# Side-chain choices in a minibinder against fission yeast Sin1

A surface that mixes exposed hydrophobic groups with many carboxylates poses a double problem. A binder has to cover the nonpolar parts without stranding nearby charges, and every hydrogen bond it offers has to compete with water. The site considered here, on stress-activated map kinase-interacting protein 1 (Sin1) of Schizosaccharomyces pombe, was such a surface, and it consisted mostly of loops.

Target sequence: GPGHMGSVSNAKAPTSALRALLEHKENSSQNGPLAENFACFCGHAESNALCLNIYFPSSECPSKPLFVELRCNVLVSEAIGYILLQYVNQQCVPPIEDEAQNPNYWNLRIVEDDGELDEDFPALDRVGPLCKFGFDAFALVKACPAQIKENQACYPFKSK

Starting binder, an 81-residue helical miniprotein: MSALRRLIEEVEAEKNLSDEVLQYYLREIRKIMRYVPLSPRDKKIAKKNKKMLQVLRGTTPGARQKVHEWYKRVMQGMLNQ

Folding the sequences together gives this model.
């Protein structure tokens, strides 16, 4: 926990260098661009949180959703970023490449009752409040290269 | 002409895509689904129509015209099957 890391005054032995290396790995995963930009949208402690099941058709288990809790007022674009953060933090398989750890590489789409994509629906409007749609489940899907280009032009994101 | 088909035609012709009008259509499709006996085919159409109205309502006003054109194409395709 953070308590054992917070004792900087005690880190003088050679074995503490290994410990610092391991703590750096944990911290860089928590402090990456996704976390810096999107962790604030967590709704876990809020009574009016949006509680959603998110499907990942590109994952190893496309029929098994990830449960996420979002702040009630999030925009679709903000939700995409938070969902990516949860996928990465929960070490879902396959891992997402660093370049694609960027909300502009992904779209949110409507699903059927069983979590399969509803092919009759386009990607959701990114600038609208997610809650206004009234669904409790969605899929996060890869955007095609042309859509990525358009998203990047309209909604710049620094993924590094 | 069935209540479901009349509602779909009304939405297709609608020029005012305000939150209030879309919420009215959402109430209407919910009434049909709750109170009108529907064939299995018409139940599928009604469910799709409700989802499309939900997507329209969630879409920001400036982007609704594009989604409305898409609503028309999908609904016409289902009715013509």
């Amino acid at each position: 926990g953070p308590g054992h890391m917070g004792s900087v005054s005690n880190a003088k032995a050679p074995t503490s260098a290994l410990r610092a290396l391991l703590e750096h790995k944990e911290n860089s995963s928590q402090n990456g661009p996704l976390a810096e930009n999107f962790a604030c949208f967590c709704g876990h402690a809020e009574s009016n949180a949006l509680c959603l099941n998110i499907y990942f058709p590109s994952s190893e288990c496309p029929s098994k959703p990830l449960f996420v809790e979002l702040r009630c007022n999030v925009l679709v674009s903000e939700a995409i970023g938070y969902i990516l953060l949860q996928y990465v933090n929960q070490q879902c398989v396959p891992p997402i490449e660093d370049e694609a750890q960027n909300p502009n590489y992904w779209n949110l789409r409507i699903v059927e009752d069983d979590g399969e994509l509803d092919e009759d629906f386009p990607a959701l409007d990114r600038v609208g409040p997610l809650c206004k749609f009234g669904f409790d489940a969605f899929a996060l899907v890869k955007a095609c290269p042309a859509q990525i280009k358009e998203n990047q032009a309209c909604y710049p994101f620094k993924s590094k | 002409m069935s209540a479901l088909r009349r509602l779909i035609e009304e939405v297709e012709a609608e020029k005012n895509l305000s939150d209030e009008v879309l919420q009215y259509y959402l109430r209407e499709i919910r009434k049909i689904m709750r109170y009108v006996p529907l064939s299995p085919r018409d139940k599928k159409i009604a469910k799709k129509n409700k989802k499309m109205l939900q997507v329209l309502r969630g879409t920001t006003p400036g982007a609704r015209q594009k989604v409305h054109e898409w609503y028309k194409r999908v609904m016409q395709g289902m009715l013509n099957q």

The binder's third helix lay across target Ile110, Phe121 and Phe135, with its lysines reaching toward the acidic Glu112, Asp113, Asp118 and Asp120. The following loop met target Asp125, and the fourth helix lay beside target Asp120 and Pro122.

All structures and outcomes below were computed, by predicting each complex and evaluating its interface, and none was measured. Each trial applied one or more swaps to the best design so far, called the reference, and was compared with it.

## Trial 1: Gly58Tyr

Binder Gly58, at the end of the third helix, made only glancing contact with target Gly128, Pro129, Lys132 and Phe133. Replacing it with tyrosine brought a large predicted loss.

The binder could no longer be placed on the target with confidence, so no new contacts could be read. Glycine lets a helix approach another surface closely, and there was probably no room here for an aromatic ring. The starting design remained the reference.

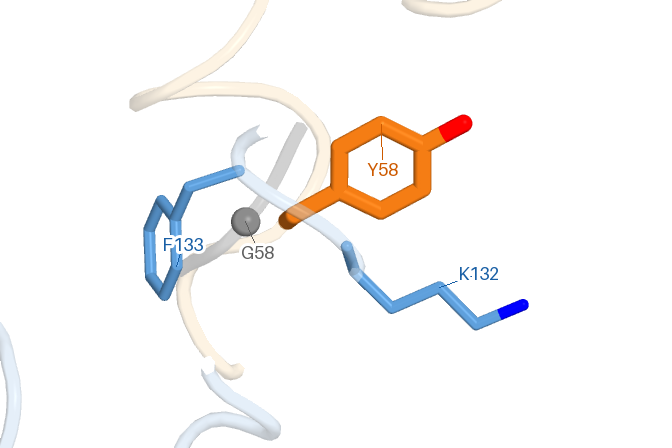
Gly58Tyr beside target Lys132 and Phe133, with the old residue in gray, the new one in orange and the target's residues in blue. Here and below, any dashes link polar atoms that lie close in one sampled model; the text follows the consensus of the predictions, so the two can differ.

## Trial 2: Val55Ala

Binder Val55, in the third helix, rested against target Ile110, Phe121 and Phe135. The swap to alanine was a predicted loss.

Ala55 reached only Phe121. Removing valine's methyl branches probably left this hydrophobic patch underfilled, and valine was retained.

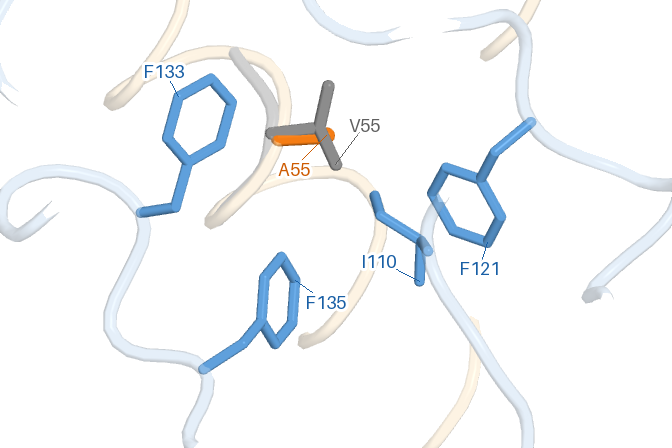
Val55Ala among target Ile110, Phe121, Phe133 and Phe135.

## Trial 3: Lys47Gln + Gln54Asn

Both positions lay on the binder's third helix. Lys47 formed a salt bridge with target Asp113, while Gln54 hydrogen-bonded to the backbone of target Phe133 and Gly134 and leaned on Phe135. Together the swaps produced a predicted loss.

Gln47 found no lasting partner. Asn54 still touched Phe135 but lost the backbone bonds, presumably because its amide sat one methylene closer to the helix. Either change could have been responsible, and neither was kept.

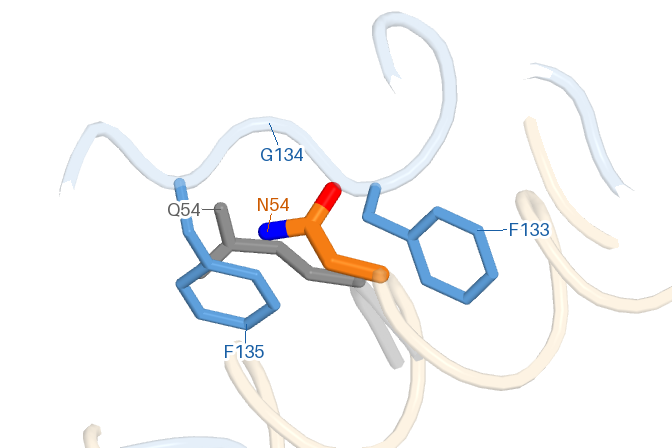
Gln54Asn with target Phe133, Gly134 and Phe135.

## Trial 4: Glu12Met + Ala63Asn

Binder Glu12, in the first helix, had no consistent contact with the target, and Ala63, in the fourth, only grazed target Asp125. The pair gave a predicted gain and became the new reference.

Met12 also stayed clear of the target, whereas Asn63 lay against Asp125 and hydrogen-bonded to it. Nearby, binder Lys51 reached target Ile110 but gave up its salt bridge to Asp118, and binder Val55 reached target Leu124. An amide donating to a carboxylate was the more visible explanation, although neither swap was tested alone.

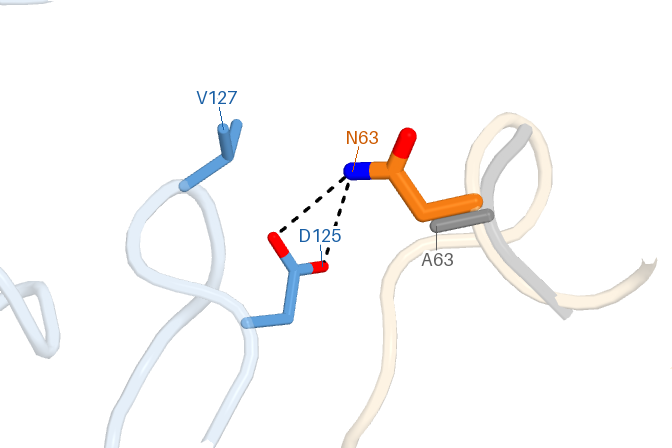
Ala63Asn next to target Asp125 and Val127.

## Trial 5: Trp70Gln

From the fourth helix, binder Trp70 covered target Asp120, Phe121 and Pro122. With glutamine in its place, the prediction was essentially unchanged.

Gln70 gave up that packing and hydrogen-bonded to the backbone of Asp120, while binder Lys51 regained polar contacts with target Val111 and Asp118. These bonds may have offset the lost ring, which suggested that the position did not require an aromatic side chain. The reference kept Trp70.

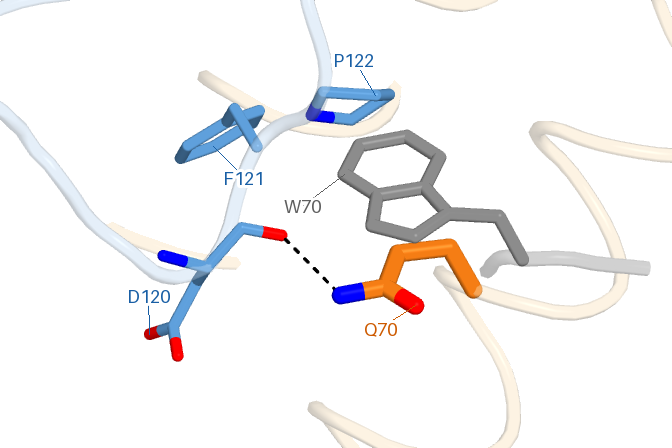
Trp70Gln alongside target Asp120, Phe121 and Pro122.

## Trial 6: Gln54Asn + Thr60Lys

Binder Gln54 still bonded to the backbone of target Phe133 and Gly134. Thr60, in the loop after the third helix, held target Asp125 through both backbone and side-chain hydrogen bonds and touched Val127. A large predicted loss followed the double swap.

Asn54 contacted Phe133 and Phe135 but again made no backbone bonds. Lys60 kept the main-chain bond and the Val127 contact, yet formed no salt bridge to replace the hydroxyl's bond. An opposite charge was apparently no substitute for a short, well-placed donor, though the blame could not be divided between the swaps. Both were discarded.

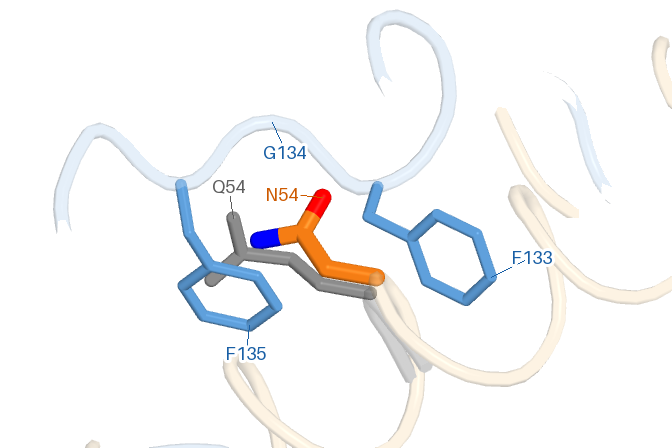
Gln54Asn near target Phe133, Gly134 and Phe135.

## Trial 7: Lys51Leu + Thr59Gln

Binder Lys51, in the third helix, laid its aliphatic stem against target Ile110, Phe121 and Phe135 and paired its charge with Glu112. Thr59, in the loop, sat against target Asp125. This combination came out as a predicted loss.

Leu51 kept both phenylalanines but lost Ile110 and the salt bridge. Gln59 only brushed Asp125 and Phe133, and binder Thr60 lost its backbone bond to Asp125. Lysine's mix of hydrocarbon and charge may have suited this boundary better than leucine, but the disturbed loop could also have explained the result. The reference stood.

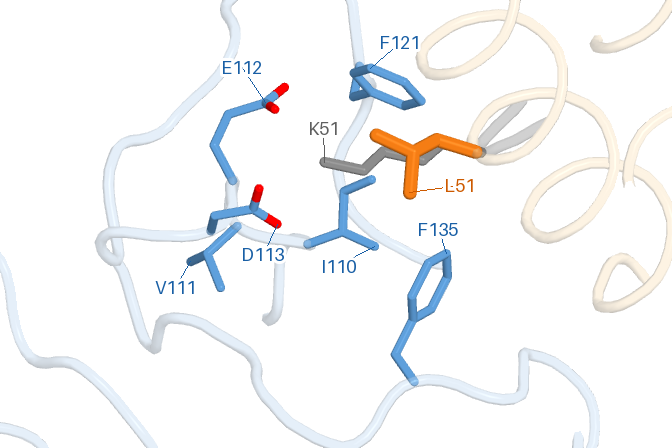
Lys51Leu with target Ile110, Val111, Glu112, Asp113, Phe121 and Phe135.

## Trial 8: Thr59Val

Binder Thr59, still against target Asp125, was now changed alone, to valine, which has nearly the same shape but a methyl in place of the hydroxyl. The predicted loss was large.

Val59 contacted target Phe133 instead, and neighboring Thr60 lost both its backbone and side-chain bonds to Asp125. Since the Gln59 variant had also loosened that attachment, threonine's small polar side chain probably helped hold the loop in position. Thr59 stayed.

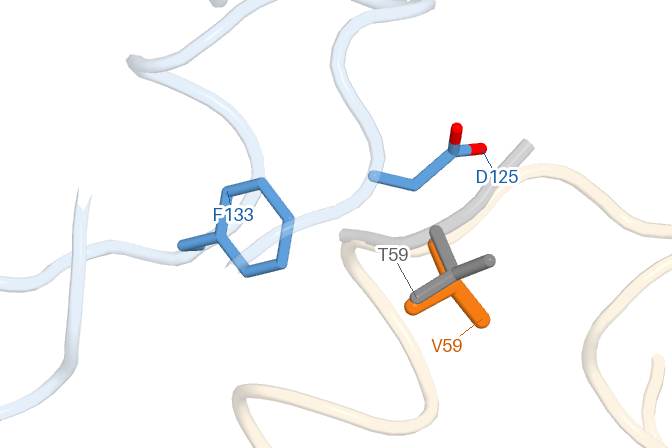
Thr59Val with target Asp125 and Phe133.

## Trial 9: Met52Trp

Binder Met52, in the third helix, touched target Phe121. Tryptophan there yielded a predicted gain and was carried forward.

Trp52 extended over both Phe121 and Pro122. Binder Lys51 also recovered its bonds to target Val111 and Asp118, while losing touch with Ile110. Aromatic rings often stack well against proline, and the broad indole likely covered nonpolar surface that methionine had missed.

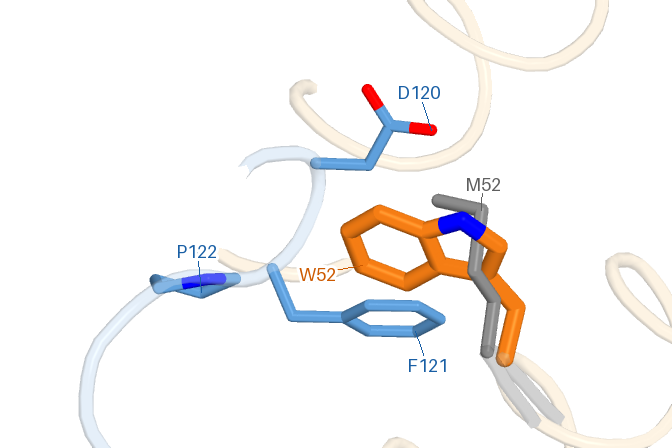
Met52Trp beside target Asp120, Phe121 and Pro122.

## Trial 10: Trp52Leu + Gln54His

In the new reference, binder Trp52 spanned target Phe121 and Pro122, and Gln54 bonded to the backbone of target Phe133 while resting on Phe135. Changing both led to a large predicted loss.

Leu52, like methionine before it, reached only Phe121, and binder Val55 shifted from Phe121 to Pro122. His54 reproduced glutamine's contacts. The smaller side chain at 52 was thus the more obvious suspect, but the contacts did not fully explain so large a drop, and histidine could not be cleared. Neither swap survived.

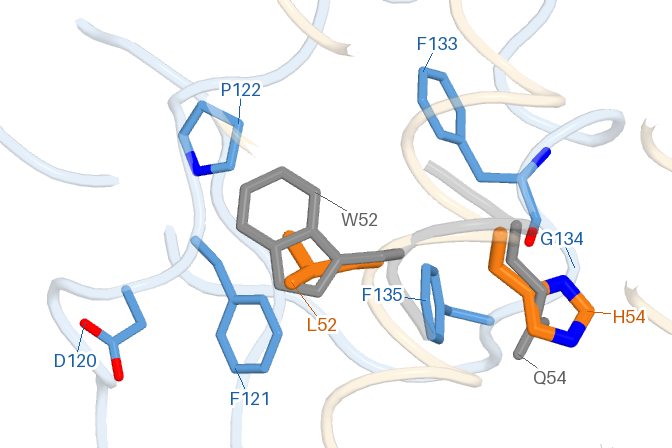
Trp52Leu and Gln54His with target Asp120, Phe121, Pro122, Phe133, Gly134 and Phe135.

## Trial 11: Asp19Gln

Binder Asp19, on the second helix, formed a salt bridge with target Lys132. The neutral glutamine made no appreciable difference to the prediction.

Gln19 scarcely met Lys132. However, binder Arg57 gained a bond to the backbone of target Phe133, and binder Arg64 no longer sat near the like charge of Lys132. The salt bridge was either worth little or offset by these adjustments. Asp19 remained.

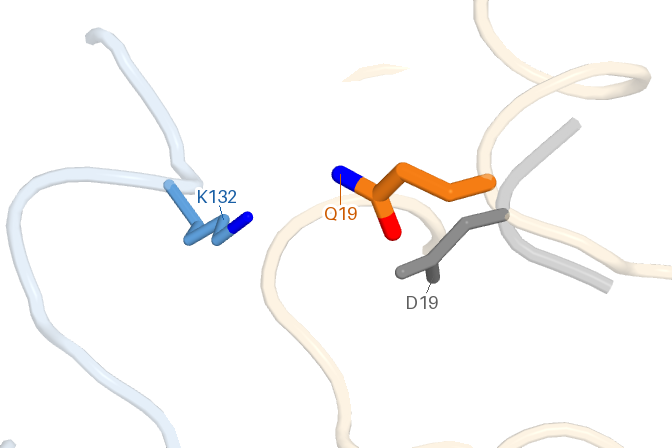
Asp19Gln near target Lys132.

## Trial 12: Val74Lys

Binder Val74, in the fourth helix, lay against target Asp120. Putting lysine there left the predicted outcome about level.

Lys74 preserved the contact and added a salt bridge to Asp120. An exposed ion pair may barely repay the cost of displacing water and ordering a flexible side chain. The swap was not adopted.

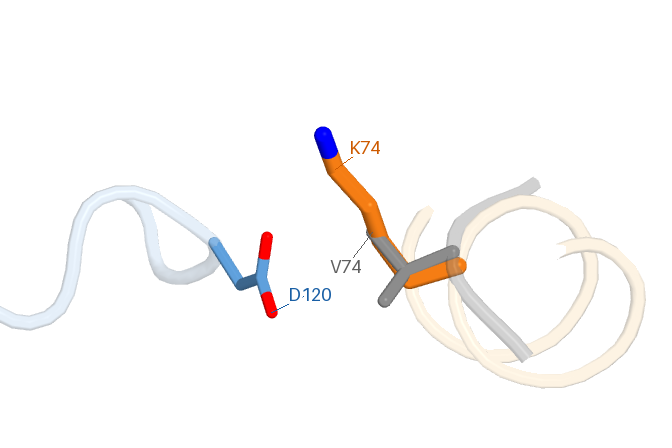
Val74Lys against target Asp120.

## Trial 13: Trp70Arg

By this stage, binder Trp70 rested only on target Pro122. Arginine produced a predicted gain, and this design became the reference.

Arg70 kept the Pro122 contact and hydrogen-bonded to the backbone of target Glu119 and Asp120, despite approaching the like charge of target Arg109. Binder Lys48 and Trp52 settled against Asp120, while Lys51 lost its bonds to Val111 and Asp118. Glutamine had earlier supplied backbone bonding at the expense of packing, and the longer arginine probably did better by providing both.

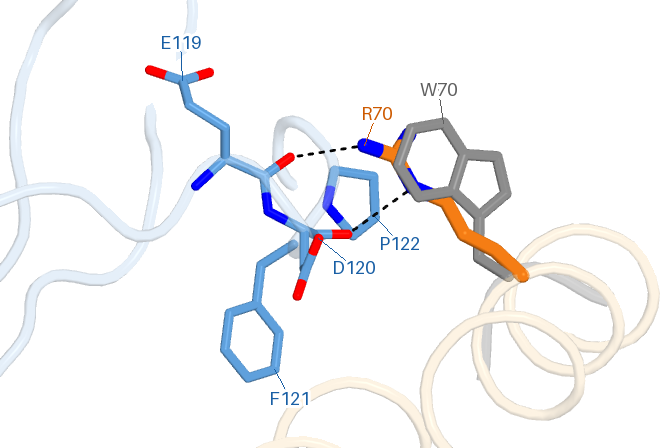
Trp70Arg along target Glu119, Asp120, Phe121 and Pro122.

## Trial 14: Asn63Arg

Binder Asn63 lay against target Asp125 and hydrogen-bonded to it. The swap to arginine registered as neither a predicted gain nor a loss.

Arg63 formed a salt bridge with Asp125 and a hydrogen bond to target Tyr155. These seemed merely to replace what the compact amide had provided, so Asn63 was retained.

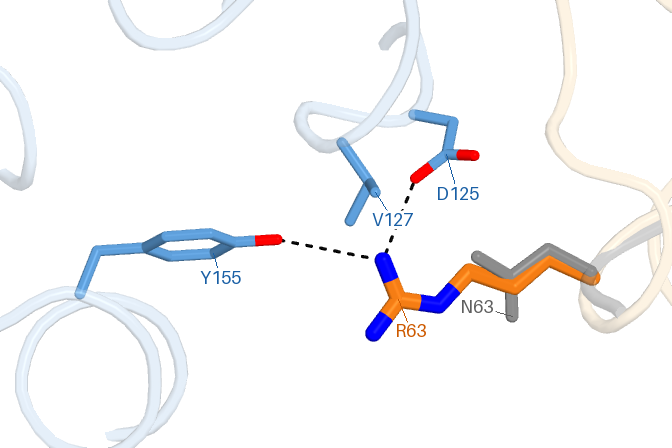
Asn63Arg with target Asp125, Val127 and Tyr155.

## Trial 15: Arg57Leu

Binder Arg57, late in the third helix, ran alongside target Lys132 and bonded to its backbone. With leucine, the prediction held roughly steady.

Leu57 kept the side-chain contact without the hydrogen bond. That bond may have contributed little, or removing a positive charge beside lysine may have compensated. The reference kept Arg57.

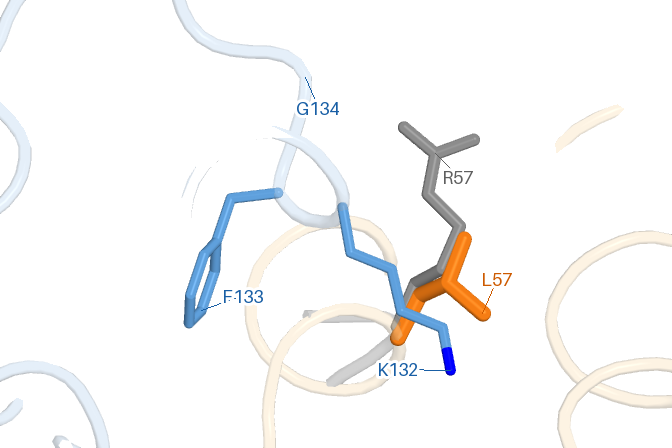
Arg57Leu beside target Lys132, Phe133 and Gly134.

## The final design

The best design was the one from trial 13, carrying Glu12Met + Met52Trp + Ala63Asn + Trp70Arg. It showed a large predicted gain over the start, and its interface was modelled with confidence.

Final binder sequence: MSALRRLIEEVMAEKNLSDEVLQYYLREIRKIMRYVPLSPRDKKIAKKNKKWLQVLRGTTPGNRQKVHERYKRVMQGMLNQ

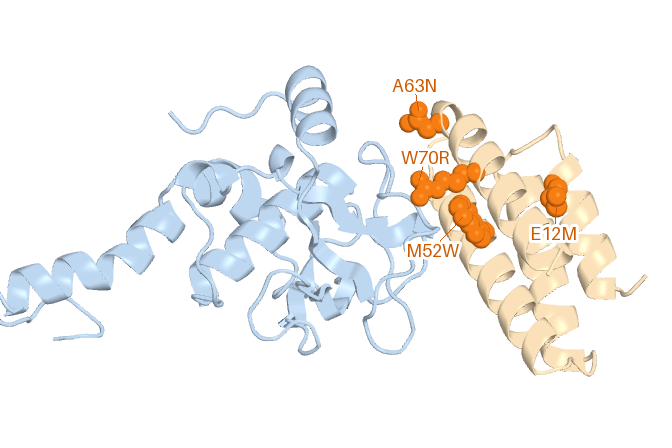
The final complex, with the target in pale blue, the binder in pale orange and the side chains that differ from the start as orange spheres.

## What this target wanted from a binder

The predictions favored a well-filled hydrophobic center, with binder Val55 against target Ile110 and Phe135 and a broad aromatic at 52 over target Phe121 and Pro122. At its border they favored long hydrogen-bond donors, most clearly Arg70 on the backbone of target Glu119 and Asp120. Binder Lys47, Lys51 and Gln54 also appeared useful, although they were changed only in combinations.

Around target Asp125, the predictions favored threonine at binder position 59 and, less certainly, threonine at 60 and a donor such as asparagine or arginine at 63. Positions 19, 57 and 74 tolerated the swaps tried, and new salt bridges at 63 and 74 brought no predicted benefit. The changes to avoid were bulk at Gly58, a smaller side chain at 55, and anything that pulled the binder's loop away from target Asp125.